# Designing a minibinder against an SCP2 sterol-binding domain

The target was the SCP2 sterol-binding domain-containing protein from Acidimicrobiia.

Target sequence: MPKYLSEEWLDLHQELGSRLPEVEGVTAVVEQVVPGSPEGEVRYAVSYRDGQVVAATPGAADDPDVSLTTKYVDAVKLLNGDLDANAEFMSGRMKVAGSTGKLLGVLALQKTPGYEAFRKELAEATEV

Starting binder: SEEKRVEHLTTVAVLFIKLLLMEGPMTEEELYEELRGYLKKEFGSDDARTRRVFERAMAIIRAQ

Predicted structure:
Amino acid sequence: MPKYLSEEWLDLHQELGSRLPEVEGVTAVVEQVVPGSPEGEVRYAVSYRDGQVVAATPGAADDPDVSLTTKYVDAVKLLNGDLDANAEFMSGRMKVAGSTGKLLGVLALQKTPGYEAFRKELAEATEV
Amino acid sequence: SEEKRVEHLTTVAVLFIKLLLMEGPMTEEELYEELRGYLKKEFGSDDARTRRVFERAMAIIRAQ
């Protein structure tokens, strides 16, 4: 099982995310910044095109539409379904830089049954 | 399909409207105009689709 936040994990993220149902208009490059991991601060980017993951790449994004900062302990909870990203956003606990408009589209995607199935499959294959 | 697009945009609209209402009370007309601008800008939504989306989103919000 790939370790969470590793390059192997990103490859799995991209593979599983490429199978998401198409949702026209959800197109964005989302940078993820995860401080406090066992490896320190980790950055990666997930690129969506019409609701499907077309790339999941290590390192900082050159020009992300939005950048989210989530402490490692909370990122693990989000992966495992113990925190809800929409609730974290609505409460103001999510650190967001960039396009809130693009973020809302991605957050809405995350409420779909297809995305929930993807999240569960990814979490089950992830070593934390 | 158009129904799947409306369904997705309805979820977006519920989140957007809840965000607006956290900043203070707004009339339904004010909420509609803010949503209209947002959906046009970010999703290219026309007025007919946006009206359907708004009505569905408000029904969901009122039921909560």

However plausible they seem, the structures and binding effects below were all predicted, and none was measured.

## Round 1: V12K and L19F

Together, V12K and L19F in the binder's first helix were predicted to be harmful. They introduced a positive charge and an aromatic ring. Neither the starting design nor the variant had a reliable placement on the target, so contacts could not explain the loss.

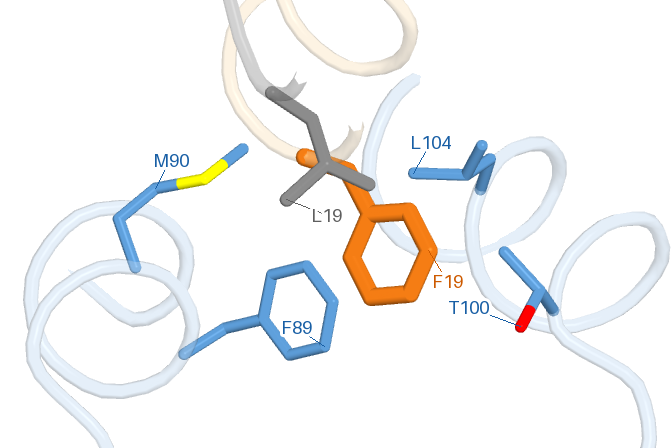
Binder replacement L19F with target F89, M90, T100 and L104, showing the old side chain in gray, the new one in orange and the target's residues in blue. Dashes in these pictures mark polar contacts in a single prediction; the text follows the consensus of the predictions, so the two can differ.

## Round 2: F16S and Y38R

Combining F16S in helix 1 with Y38R in helix 2 gave a predicted loss. Both replacements removed aromatic rings, but with the binding mode still uncertain, neither could be singled out.

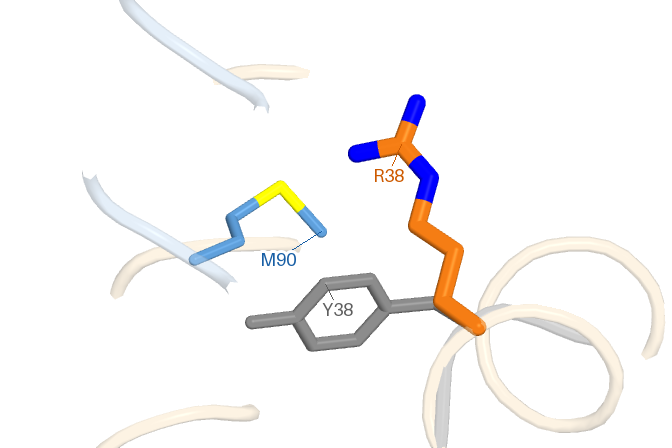
Binder replacement Y38R with target M90, the old binder laid onto the new pose.

## Round 3: L15N

L15N was predicted to be harmful. It exchanged a hydrophobic side chain in helix 1 for a polar amide, though there were again no dependable contacts to interpret. The starting design remained the incumbent.

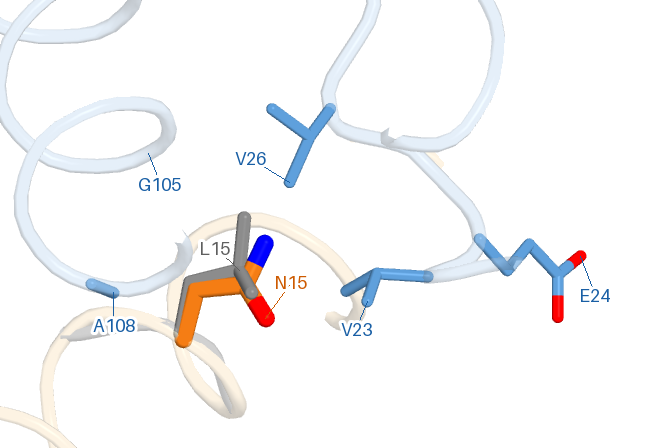
Binder replacement L15N with target V23, E24, V26, G105 and A108, the old binder laid onto the new pose.

## Round 4: R5Q and Y32F

R5Q and Y32F brought a predicted gain, and the variant became the incumbent. The binder now had a defined position. In helix 1, Q5 rested against target loop residue E24 and hydrogen-bonded to its backbone, while F32 in helix 2 made no consistent target contact. Either replacement, or both, could have been responsible.

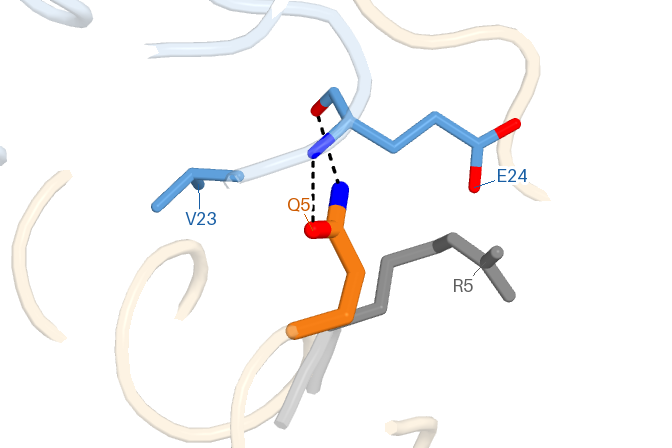
Binder replacement R5Q with target V23 and E24.

## Round 5: R49K

R49K, in helix 3, produced a large predicted loss. The arginine had only grazed target E24, yet with lysine the binder could no longer be placed reliably. Both are positive, so arginine's reach or hydrogen-bonding geometry may have mattered, but so faint a contact did not explain the size of the loss.

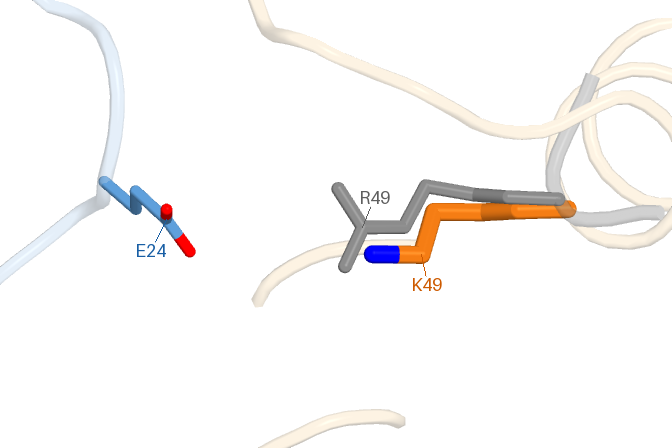
Binder replacement R49K with target E24.

## Round 6: F43K

F43K was predicted to be very harmful. The helix 2 phenylalanine had lain against target G25, and the binding mode became uncertain without it. Glycine leaves its backbone exposed, offering a surface that probably suited a flat ring better than a flexible, charged chain.

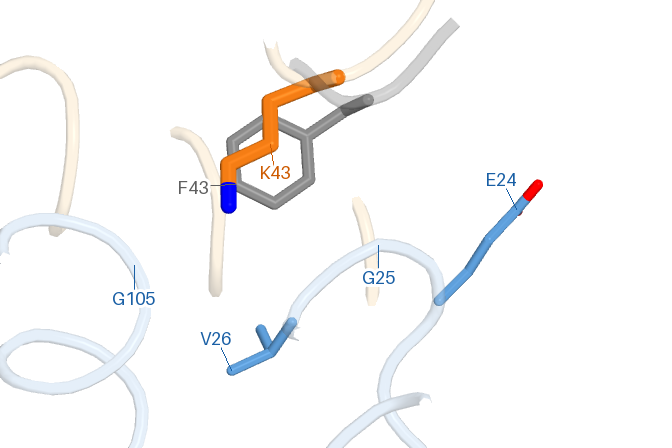
Binder replacement F43K with target E24, G25, V26 and G105.

## Round 7: Q5V

Q5V resulted in a predicted loss. Valine gave up the hydrogen bond to the backbone of target E24 and only brushed that residue, while binder L15 lost contact with target M90. The position seemed to need a longer side chain with a hydrogen-bond donor.

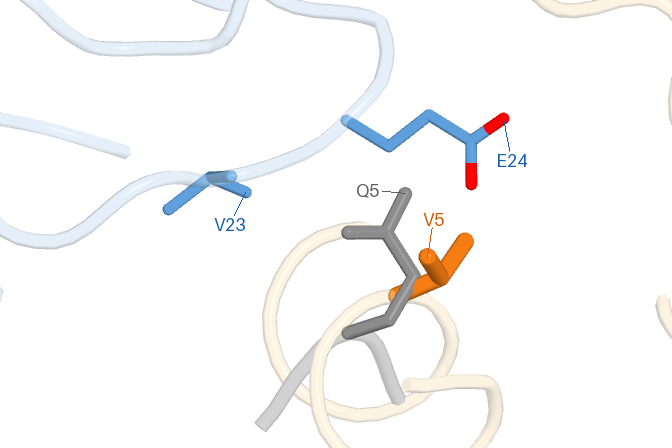
Binder replacement Q5V with target V23 and E24.

## Round 8: E42A and F43L

The helix 2 pair E42A and F43L was predicted to be strongly harmful. Binder E42 had formed a salt bridge with target K102, and F43 had covered target G25. The variant had no trustworthy placement, which could have reflected the missing charge, the missing ring or both.

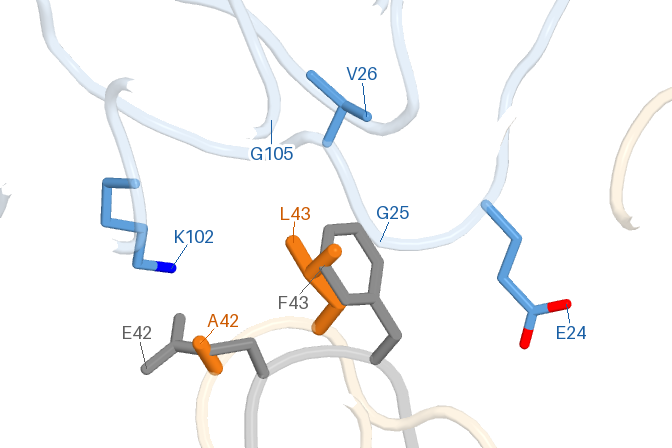
Binder replacements E42A and F43L with target E24, G25, V26, K102 and G105.

## Round 9: H8K

A large predicted loss followed H8K. In helix 1, the histidine had nestled among target V23, V26, A108 and L109 and hydrogen-bonded to the backbone of target G105. Lysine left the binding mode unresolved, plausibly because burying a charge among those nonpolar side chains is costly.

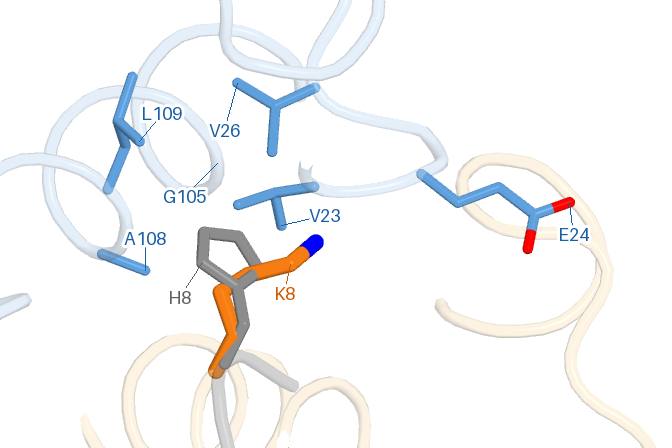
Binder replacement H8K with target V23, E24, V26, G105, A108 and L109.

## Round 10: H8E and T11I

H8E with T11I was predicted to be very harmful. Binder T11 had sat against target A108 and K111, next to the histidine's pocket, and the variant had no dependable position. A negative charge may have suited that pocket as poorly as a positive one, although T11I could have contributed.

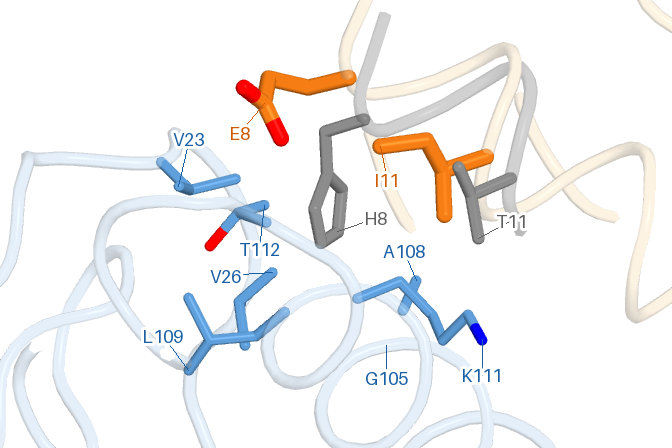
Binder replacements H8E and T11I with target V23, V26, G105, A108, L109, K111 and T112.

## Round 11: V12A

V12A was predicted to be helpful and was carried forward. Valine had pressed against target A108, whereas alanine only skimmed target L104 and A108. Binder H8 gained a hydrogen bond to the backbone of target L109, and binder L15 and Y38 reached target L107 and L104, respectively, although Q5 lost its packing against target E24. The smaller side chain may have let its neighbors settle closer.

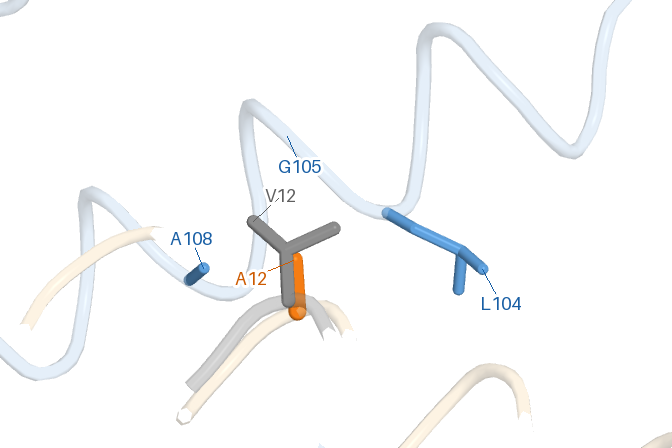
Binder replacement V12A with target L104, G105 and A108.

## Round 12: F16I

F16I led to a large predicted loss. The ring in helix 1 had leaned on target L104, and with isoleucine the binder's placement became unreliable. Hydrophobicity alone was apparently insufficient, perhaps because a shorter, branched side chain could not cover the same surface.

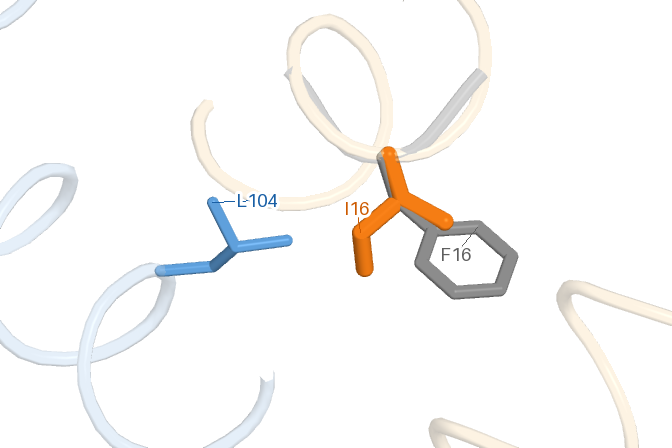
Binder replacement F16I with target L104, the variant laid onto the earlier design's pose.

## Round 13: H8F

H8F delivered a large predicted gain and set a new incumbent. Phenylalanine kept the histidine's contacts with target V23, G105, A108 and L109 and added V26, while binder R49 formed a salt bridge with target E24. The hydrogen bonds to the backbone of target G105 and L109 disappeared, suggesting that filling this pocket with a nonpolar ring was worth more than they were.

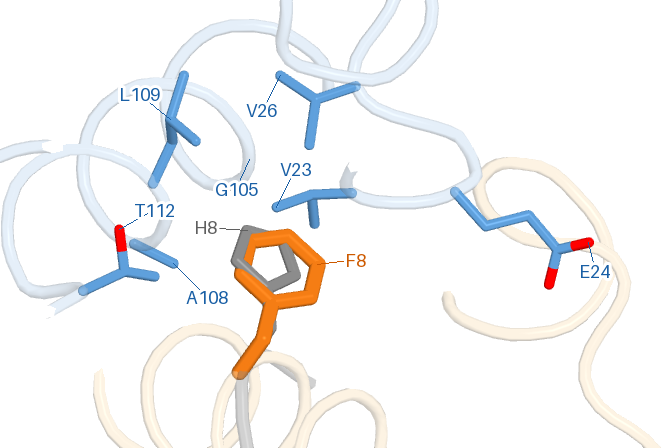
Binder replacement H8F with target V23, E24, V26, G105, A108, L109 and T112.

## Round 14: Y38H

Y38H was predicted to be strongly harmful. Both rings lay against target G101, but only tyrosine hydrogen-bonded to its backbone, a bond the shorter histidine probably could not reach far enough to make. A new contact between binder E42 and target G101 did not compensate.

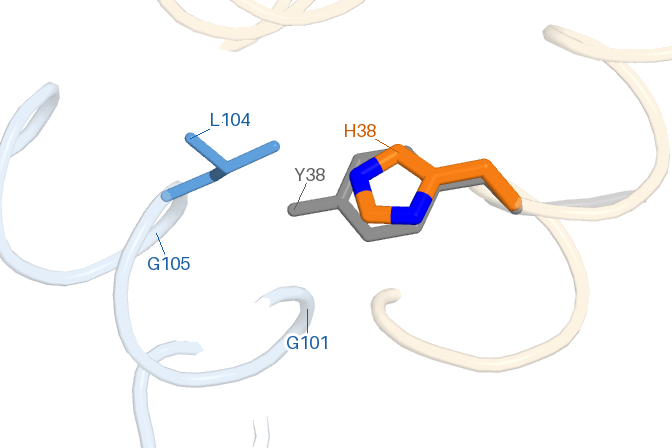
Binder replacement Y38H with target G101, L104 and G105.

## Round 15: F8H and A12L

F8H and A12L together caused a large predicted loss. The phenylalanine left its pocket, leucine replaced the alanine facing target L104 and A108, and no reliable binding mode remained. The design from round 11 had H8, differed only at position 12 and did sit in a defined position. This suggested that leucine crowded the interface, on top of the cost of undoing H8F.

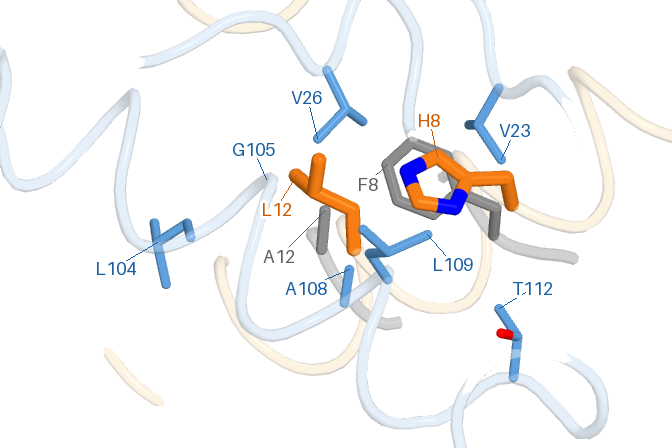
Binder replacements F8H and A12L with target V23, V26, L104, G105, A108, L109 and T112.

## Round 16: Q5R and K18N

Q5R and K18N were predicted to be helpful, and both entered the incumbent. The restored arginine kept the hydrogen bond to the backbone of target E24 and also lay against that acidic residue, where a positive charge should be welcome. N18 in helix 1, like the lysine before it, scarcely met target M90.

Elsewhere, binder L15 traded target M90 for A108, binder M22 picked up M90, and binder F8 lost contact with target G105 and L109. The credit could not be divided between the replacements, but glutamine was evidently not essential at position 5.

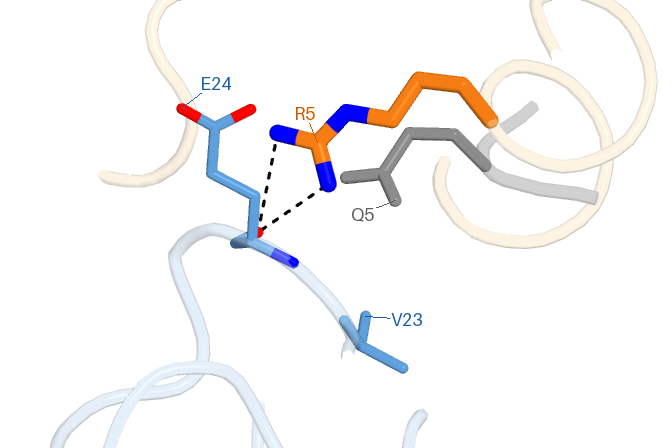
Binder replacement Q5R with target V23 and E24.

## Round 17: E42R and F43M

E42R with F43M gave a large predicted loss. The salt bridge to target K102 vanished, and R42 made only glancing contact with target G25, S99 and K102. M43 brushed target E24 and G105 instead of covering G25. Binder F8 regained target L109, while L15 lost target A108. Charge repulsion and the missing ring were both plausible causes, and the incumbent stayed.

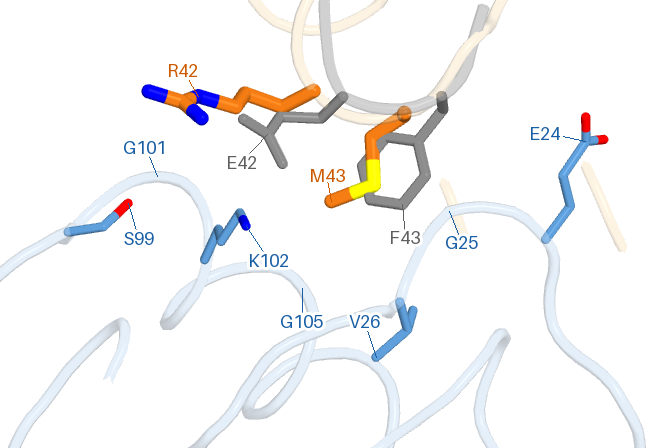
Binder replacements E42R and F43M with target E24, G25, V26, S99, G101, K102 and G105.

## What the predictions favor

The best design came from round 16 and differed from the start by H8F, V12A, K18N and Y32F. It had a confidently modelled interface and represented a large predicted gain overall.

Final binder: SEEKRVEFLTTAAVLFINLLLMEGPMTEEELFEELRGYLKKEFGSDDARTRRVFERAMAIIRAQ

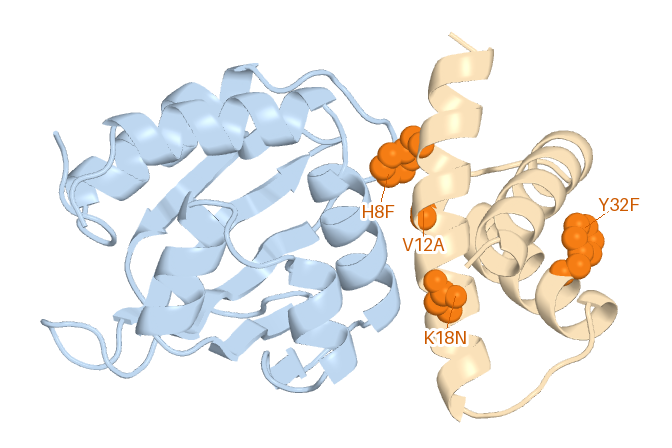
The whole final complex, with the target in pale blue, the binder in pale orange and the side chains that differ from the start as orange spheres.

The predictions favored a largely hydrophobic face on helix 1, with an aromatic F8 among target V23, V26 and A108, a small A12, and the F16 ring against target L104. Binder L15 met target N86, L107, A108 and K111. Binder T11 touched target A108 and K111, L19 covered target F89 and M90, and M22 also met M90, though these three were never tested individually.

Around that face, the predictions favored a long hydrogen-bond donor at position 5 for the backbone of target E24, tyrosine at 38 for the backbone of target G101, and phenylalanine at 43 over target G25. An acidic residue at 42 complemented target K102, although it was only ever replaced along with F43. Arginine was preferred to lysine at 49 despite lacking a steady final contact.

On these predictions, a design should avoid charge at position 8, bulk at 12, a polar residue at 15 and a short nonpolar side chain at 5, and should not give up the rings at 16 and 43 or the tyrosine at 38.